Q: The target is a ricin B lectin domain-containing protein from Pleurotus, or possibly one domain of it.

Target sequence: MHISSCLAPPAFAMHIRFALTLAMIPILSAMPSRHPFLDTTPTPTVPKFSTVHPDNNYSKCLDVRGGVQENGTLVQLHDCNGSKAQKWVVSPGGTMIRLRDTDFCLDVGDELFDADVRLRMCSEGQISQAWYYSPSEQLVSLSKGRCVEYSNSYTSGSPVRLMDCLDDYLYQVWVAA

Starting minibinder: MKRTREERRRARYERLSLLIDALSFLLEFAAEAFSRGNGTGEQKRRILEAIGDRIEDVERAEREVAQ

Modelled complex:
Amino acid sequence: MHISSCLAPPAFAMHIRFALTLAMIPILSAMPSRHPFLDTTPTPTVPKFSTVHPDNNYSKCLDVRGGVQENGTLVQLHDCNGSKAQKWVVSPGGTMIRLRDTDFCLDVGDELFDADVRLRMCSEGQISQAWYYSPSEQLVSLSKGRCVEYSNSYTSGSPVRLMDCLDDYLYQVWVAA
Amino acid sequence: MKRTREERRRARYERLSLLIDALSFLLEFAAEAFSRGNGTGEQKRRILEAIGDRIEDVERAEREVAQ
Repeated sequence: MHISSCLAPPAFAMHIRFALTLAMIPILSAMPSRHPFLDTTPTPTVPKFSTVHPDNNYSKCLDVRGGVQENGTLVQLHDCNGSKAQKWVVSPGGTMIRLRDTDFCLDVGDELFDADVRLRMCSEGQISQAWYYSPSEQLVSLSKGRCVEYSNSYTSGSPVRLMDCLDDYLYQVWVAA
Repeated sequence: MKRTREERRRARYERLSLLIDALSFLLEFAAEAFSRGNGTGEQKRRILEAIGDRIEDVERAEREVAQ
């Protein structure tokens, strides 16, 4: 409860909060049986991608460091090598990002200021595993409201980081294929 | 590179749009988690906290658009 507004905003801002709350009620009652953040109910009209690359450098891939499938393993940029460490399940819009054919998901952790992105056992209630892959091709963490950023030198082995989302910032643009 | 006034204004609207969309998907995530009874009470508290944070982000971006 620490919304510090410089003076009360106009009634418009209060209406945004009321409108979002009221829209939640009809959405919950009218939602179809689809589960974009669960792996058990596919969404046939939403494409699923397998590899994730920095924009303008398709020789680099989103990668599990060392191929180690464990809680806490860092996710990084790495030369594409076709390995299972670089094969994901990711969709546009709201999505979990699962390492393909595993029980591990892309996770930002529970600590507010931790900028690392890691693997963690997939869990349906785990907000740190909920993502928005935007039309501007940014990977937005829904729990932290920040974007995944890669090294501007495209260094193989460099960790990816959560950073404040920036408009038109090349190093936060990820192309999924 | 130096953006024009119109480009800066467009960028502020695009950021607001991104944040509204992020909030919408977060609400969808919450609906799935709460309706299925998934997760611990702590996980549900974190979801509600994230919703509050994203609402604050939208409000801040809206004020920037009004400038």

A: All structures and binding outcomes here are computed estimates, and none has been measured.

Q: Does p.Phe25Leu/p.Phe29Glu weaken or strengthen the binder's predicted association with the target?

A: It weakens it greatly, so the starting design remains the parent. Both positions lie in the binder's first helix. Phe25 packs against target Phe37, Gly93, Gly94 and Tyr132, while leucine, in a shifted pose, meets Gly94, Tyr132 and Leu142. Phe29 covers target Phe37, Gly125, Gln126, Ile127 and Ala130, but glutamate only grazes Gly125 and Ile127. A charge probably suits this largely nonpolar patch poorly.

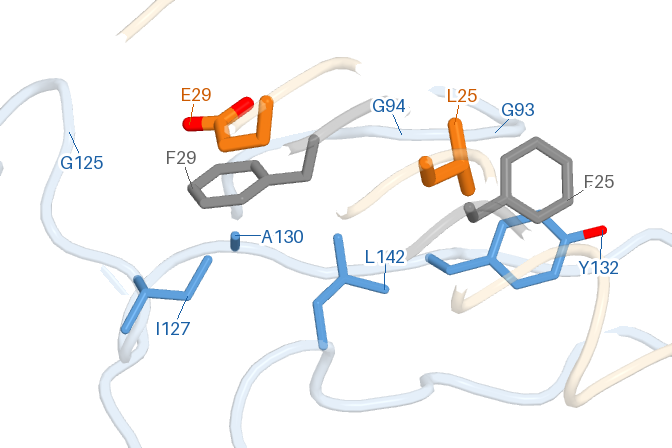
Close-up of p.Phe25Leu/p.Phe29Glu, with old side chains gray, new ones orange, and target residues including Gly94, Ile127 and Tyr132 blue. The close-ups each come from a single predicted structure, whose polar contacts are dashed; the text follows the consensus of the predictions, so the two can differ.

Q: What is the verdict on p.Asp21Tyr/p.Phe25Ile/p.Glu28Gly/p.Arg54Ala: tighter, looser or the same?

A: Much looser, by prediction, with no reliable pose. Besides the Phe25 ring, the binder gives up Asp21, which hydrogen-bonds to target Tyr132, and Glu28, which pairs with target Arg34. It also loses Arg54, which reaches from the second helix to the backbone of target Leu142 and Ser143. Any of these losses could matter.

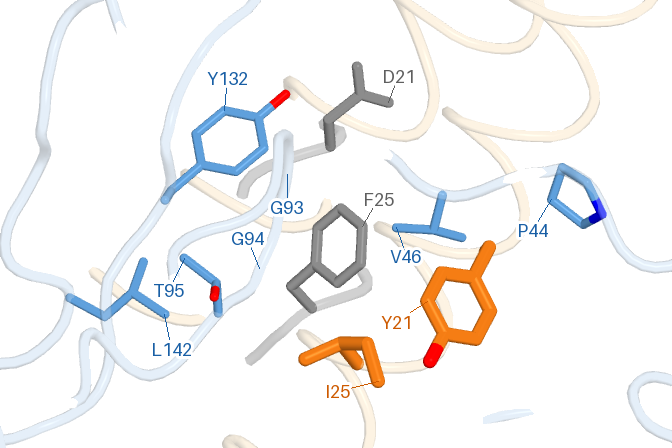
Close-up of p.Asp21Tyr/p.Phe25Ile with target Gly93, Gly94 and Tyr132.

Q: Does p.Phe29Leu/p.Arg46Ile reduce the binder's hold on the target?

A: Yes, the predicted hold drops sharply, and the binder cannot be placed with confidence. Leucine keeps position 29 nonpolar but lacks a broad ring. Arg46, in the second helix, hydrogen-bonds to the backbone of target Asp110, which an isoleucine side chain cannot do.

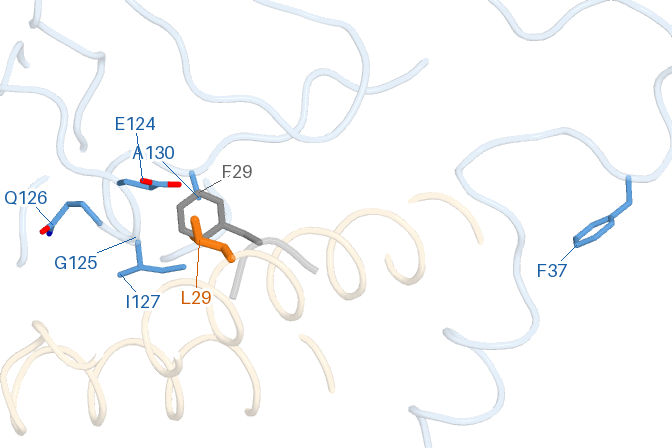
Close-up of p.Phe29Leu with target Phe37, Ile127 and Ala130.

Q: What is p.Glu32Tyr/p.Arg54Lys likely to do to binding?

A: It is expected to diminish it greatly. Binder Tyr32 still lies against target Phe37, trading glutamate's backbone hydrogen bond there for one to target Glu124. Lys54 makes no lasting contact, and as the pose shifts, binder Leu18 and Phe25 leave target Tyr132. Positive charge alone may not replace arginine's reach and branched hydrogen-bonding tip.

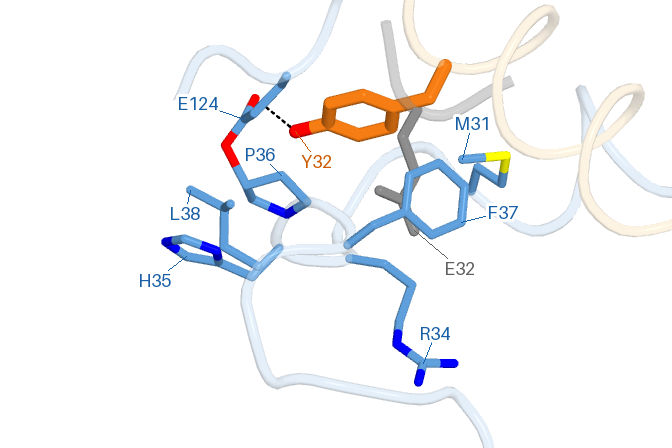
Close-up of p.Glu32Tyr with target Phe37, Leu38 and Glu124.

Q: If the parent acquires p.Phe29Val/p.Ala30Tyr/p.Ala50Ile/p.Arg54Tyr, which way does binding move?

A: Far downward in the model, with a different pose. Val29 retains only target Gly125 and Ile127 from the ring's footprint, and Tyr30, like the alanine before it, makes no steady contact. Ile50 rests on target Ser143, which alanine merely brushes. Tyr54 leans on target Leu142 without arginine's backbone bonds, so added bulk does not appear to make up for what is lost.

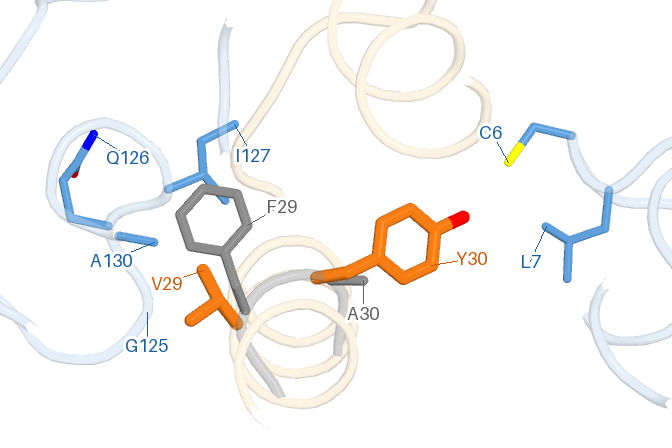
Close-up of p.Phe29Val/p.Ala30Tyr with target Gly125, Ile127 and Ala130, the old binder overlaid on the new pose.

Q: Does p.Ala11Arg/p.Phe25Trp weaken or strengthen the association?

A: It strengthens the predicted association, and this design becomes the parent. In the first helix, Ala11 simply rests against target Asp167, whereas Arg11 forms a salt bridge with Asp168. Trp25 packs against target Gly94, Thr95, Ala130 and Leu142 and hydrogen-bonds to the Gly94 backbone, something phenylalanine's ring cannot do. Binder Leu18 also moves from target Tyr132 to Pro135. Both edits add a plausible polar anchor, so the credit cannot be divided.

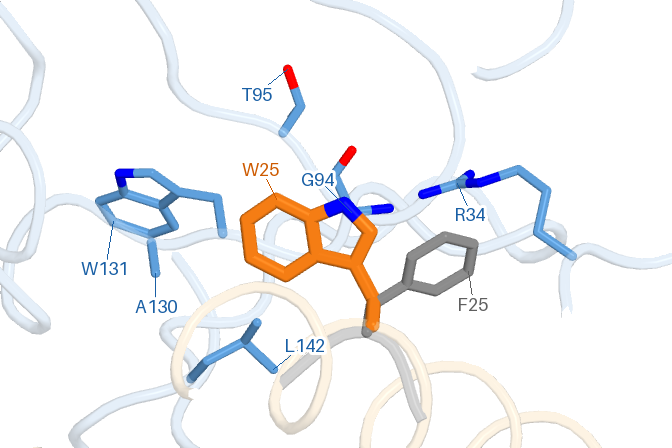
Close-up of p.Phe25Trp with target Gly94, Thr95, Ala130 and Leu142, the old binder overlaid on the new pose.

Q: Is p.Trp25Gln/p.Leu27Met/p.Gln43His/p.Arg54Ser tighter, looser or the same?

A: Far looser in the prediction, which yields no trustworthy pose. Glutamine can donate a hydrogen bond but lacks Trp25's packing surface. The edits also replace Gln43, a second-helix partner of target Gln126, and Arg54, which in this parent bonds to the target's Leu142 backbone. Binder Leu27 has no steady contact to lose.

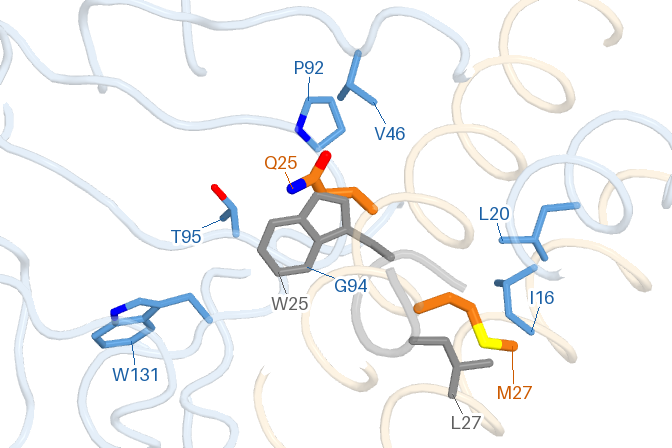
Close-up of p.Trp25Gln/p.Leu27Met with target Pro92, Gly94 and Thr95.

Q: Does p.Leu18Asp/p.Ala22Asp/p.Leu26Lys/p.Arg54Ile reduce the hold?

A: Yes, the modelled hold is greatly reduced, and the placement becomes uncertain. Binder Leu18 sits against target Pro135, Ala22 against Tyr132, and Leu26 just reaches Ile127. Charging this nonpolar face probably makes it costly to bury, and Arg54's backbone bond is given up too.

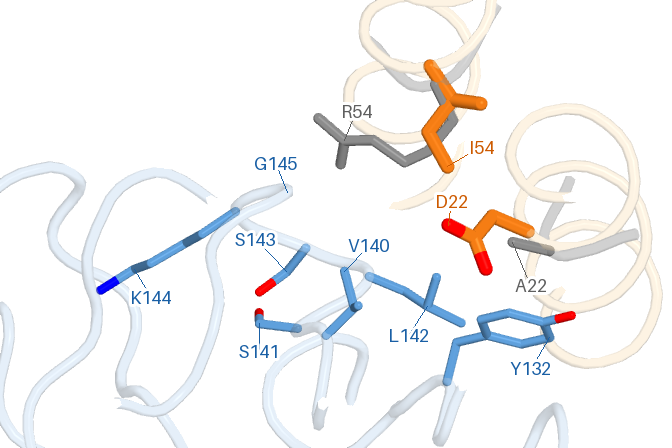
Close-up of p.Ala22Asp/p.Arg54Ile with target Tyr132 and Leu142, the variant overlaid on the earlier pose.

Q: What is p.Glu28Leu/p.Arg36Met/p.Leu48Gln/p.Glu62Leu likely to do?

A: Probably diminish binding a great deal, and no convincing pose emerges. The clearest loss is the salt bridge from binder Arg36, in the first helix, to target Glu124. Glu28 only skims target Pro36, and Leu48 and Glu62 have no steady target contact, though changing them might disturb the binder's own fold.

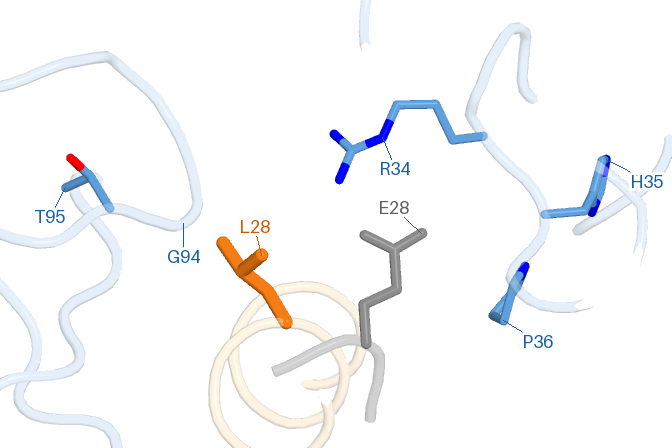
Close-up of p.Glu28Leu with target Arg34, His35 and Pro36, the variant overlaid on the earlier pose.

Q: Suppose the parent acquires p.Arg3Tyr/p.Ser24Gln. Which way does binding move?

A: Probably nowhere; the prediction stays about flat, and the parent is kept. In the binder's N-terminal loop, Arg3's salt bridge to target Asp168 becomes a tyrosine hydrogen bond to the same residue, with a shift in pose. Position 24 makes no steady contact either way. A neutral donor seems to be enough at position 3.

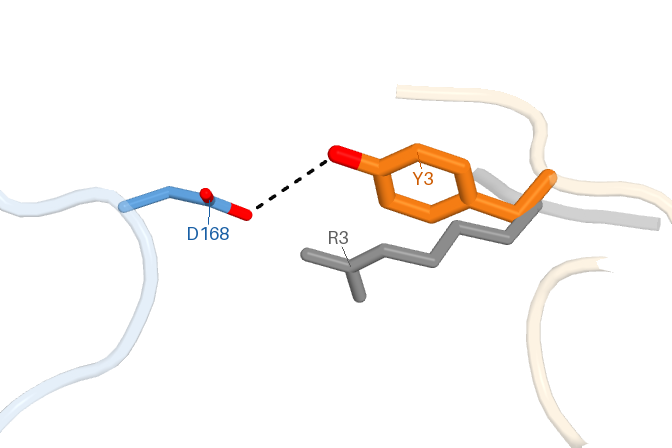
Close-up of p.Arg3Tyr with target Asp168.

Q: Does p.Leu18Ala/p.Arg46Lys/p.Ala50Gly/p.Ile55Gln weaken or strengthen the association?

A: It weakens it severely in the model, and the binder sits differently. Ala18 loses target Pro135, Gly50 loses Ile127, and Lys46 leaves Asp110 for Ser143 and Lys144. Position 55 has no steady contact before or after. Trimming side chains probably removes useful packing, and glycine may also loosen the second helix.

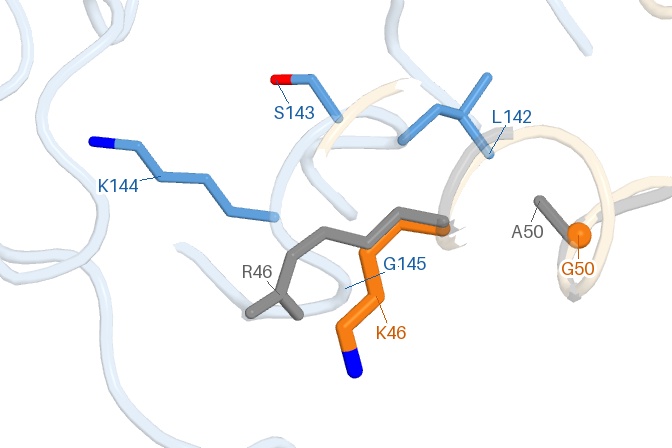
Close-up of p.Arg46Lys/p.Ala50Gly with target Ser143 and Lys144, the old binder overlaid on the new pose.

Q: And the verdict on p.Phe29His/p.Glu59Ser?

A: Much looser, as computed. Phe29 presses on target Gly125, Ile127 and Ala130, which the smaller, more polar histidine hardly reaches. The pose shifts, pulling binder Ala22 off target Tyr132 and putting binder Glu14 beside the like-charged target Asp167. Position 59 has no steady contact in either form, so the ring swap is the likelier cause.

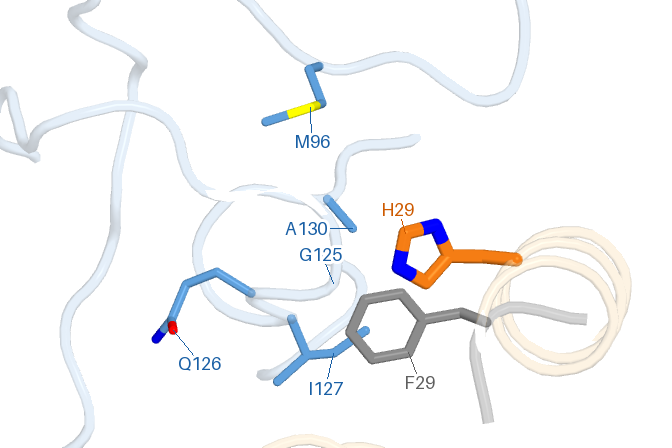
Close-up of p.Phe29His with target Gly125, Ile127 and Ala130.

Q: Does p.Leu18Met/p.Arg36Ile/p.Gln43Tyr/p.Leu48Phe reduce the hold?

A: Yes, the predicted hold falls steeply. Ile36 loses the salt bridge to target Glu124, and Tyr43 loses the bond to Gln126. In the shifted pose, Met18 moves from target Pro135 to Leu112 and Phe113, and Phe48 picks up Met31. These new nonpolar contacts apparently do not compensate for the polar ones.

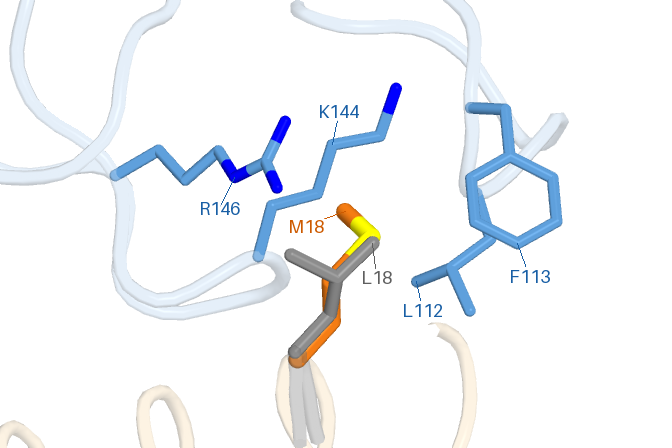
Close-up of p.Leu18Met with target Leu112 and Phe113, the old binder overlaid on the new pose.

Q: What is p.Arg3His/p.Ile20Met/p.Arg46Val/p.Ala50Ile likely to do?

A: Likely diminish binding, by a clear though more moderate margin. His3 lets go of target Asp168, and Val46 loses the bond to Asp110. Ile50 keeps target Ile127 and adds Ser143, but the pose shifts and binder Gln43 no longer bonds to target Gln126. Position 20 makes no steady contact either way. The lost polar links probably outweigh the extra packing.

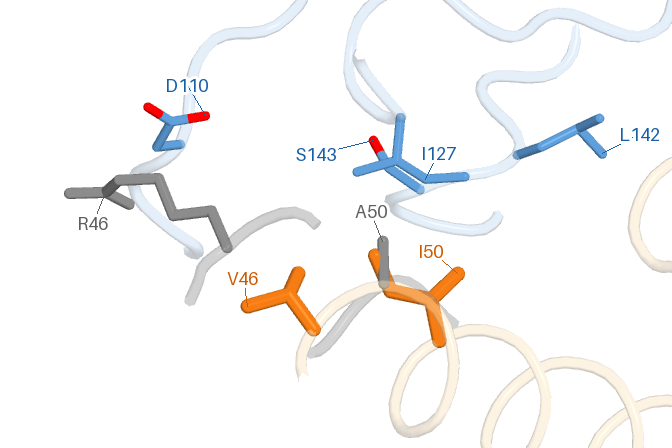
Close-up of p.Arg46Val/p.Ala50Ile with target Asp110, Ile127 and Ser143.

Q: If the parent acquires p.Arg15Met/p.Gln43Gly/p.Leu48Val/p.Ala50Met, where does binding go?

A: Most likely far downward, with no dependable pose. Methionine cannot keep the salt bridge from Arg15, in the first helix, to target Asp167, and glycine has no side chain to offer target Gln126. Met50 may crowd the spot where alanine meets target Ile127, while binder Leu48 has no steady contact to lose.

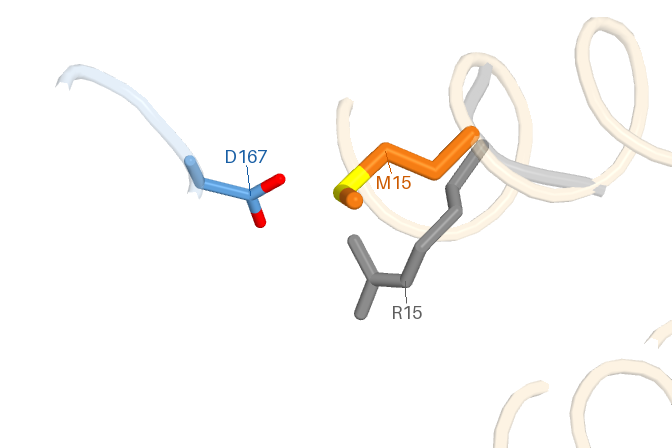
Close-up of p.Arg15Met with target Asp167, the variant overlaid on the earlier pose.

Q: Does p.Ile20Met/p.Arg54Met weaken or strengthen the association?

A: It is predicted to weaken it greatly. Met54 packs against target Tyr132 in place of arginine's bond to the Leu142 backbone. The pose shifts, separating binder Arg11 from target Asp168 and binder Asp21 from target Tyr132. Position 20 again makes no steady contact, which suggests, without proving, that Arg54 helps keep the binder in register.

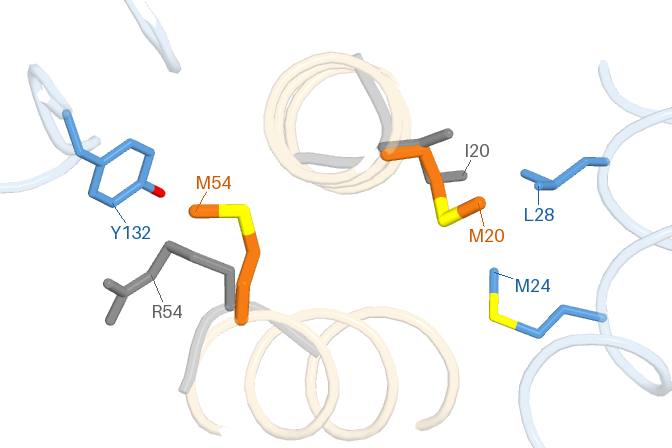
Close-up of p.Ile20Met/p.Arg54Met with target Met24, Leu28 and Tyr132, the old binder overlaid on the new pose.

Q: Is p.Arg3Tyr/p.Leu18Trp/p.Leu27Gln/p.Gly39Ala tighter, looser or the same?

A: Tighter by prediction, and this design becomes the parent. Where Leu18 meets only target Pro135, Trp18 spreads across Tyr132, Ser134, Pro135 and Val140. Tyr3 replaces the salt bridge to target Asp168 with a hydrogen bond and packing, and the shifted pose brings binder Ile47 onto target Gly125. Positions 27 and 39 make no steady contact before or after. Since p.Arg3Tyr appears in an earlier neutral design, the broad tryptophan ring is a plausible contributor, but no design isolates it.

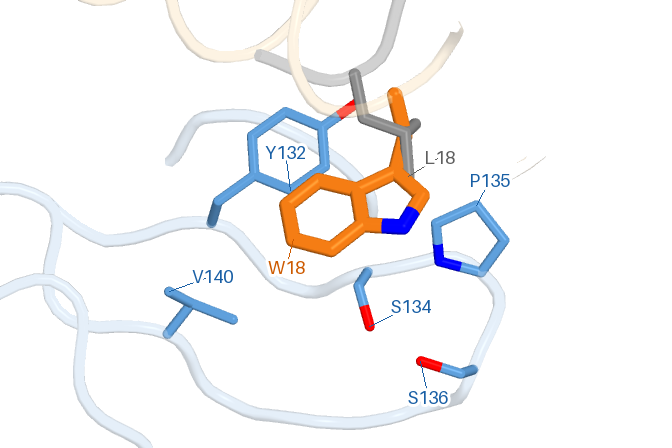
Close-up of p.Leu18Trp with target Tyr132, Ser134, Pro135 and Val140.

Q: Which design is best overall?

A: That last one, which carries p.Arg3Tyr/p.Ala11Arg/p.Leu18Trp/p.Phe25Trp/p.Leu27Gln/p.Gly39Ala. It is predicted to bind far better than the starting design, and its interface is modelled with confidence.

Final sequence: MKYTREERRRRRYERLSWLIDALSWLQEFAAEAFSRGNATGEQKRRILEAIGDRIEDVERAEREVAQ

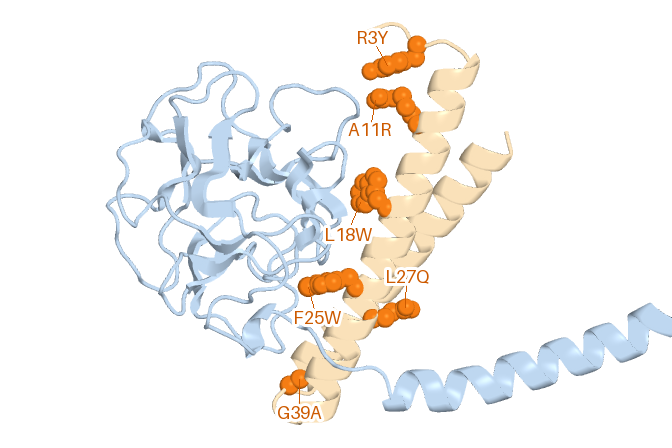
The whole final complex, with the target pale blue, the binder pale orange and side chains that differ from the start as orange spheres.

Q: What does this target want from a binder?

A: The predictions favor large aromatic side chains along the first helix. Binder Trp18 covers target Tyr132 and Pro135, Trp25 packs around Gly94 and Leu142 while bonding to the Gly94 backbone, and Phe29 lies on Ile127 and Ala130. Nonpolar Ala22, Leu26, Ile47 and Ala50 fill in around them.

Polar anchors surround this core. Binder Arg11 and Arg36 pair with target Asp168 and Glu124, and position 3 reaches Asp168 with either arginine or tyrosine. Binder Asp21 and Gln43 hydrogen-bond to target Tyr132 and Gln126, while Arg46 and Arg54 grip the target's backbone at Asp110 and Leu142.

The predictions disfavor shrinking the rings at 25 and 29, charging the nonpolar face, resizing Ala50, and replacing Arg36, Gln43, Arg46 or Arg54, even with lysine at the last two. Every design combines edits, so these preferences are inferred, with the most repeated support for keeping Phe29 and Arg54.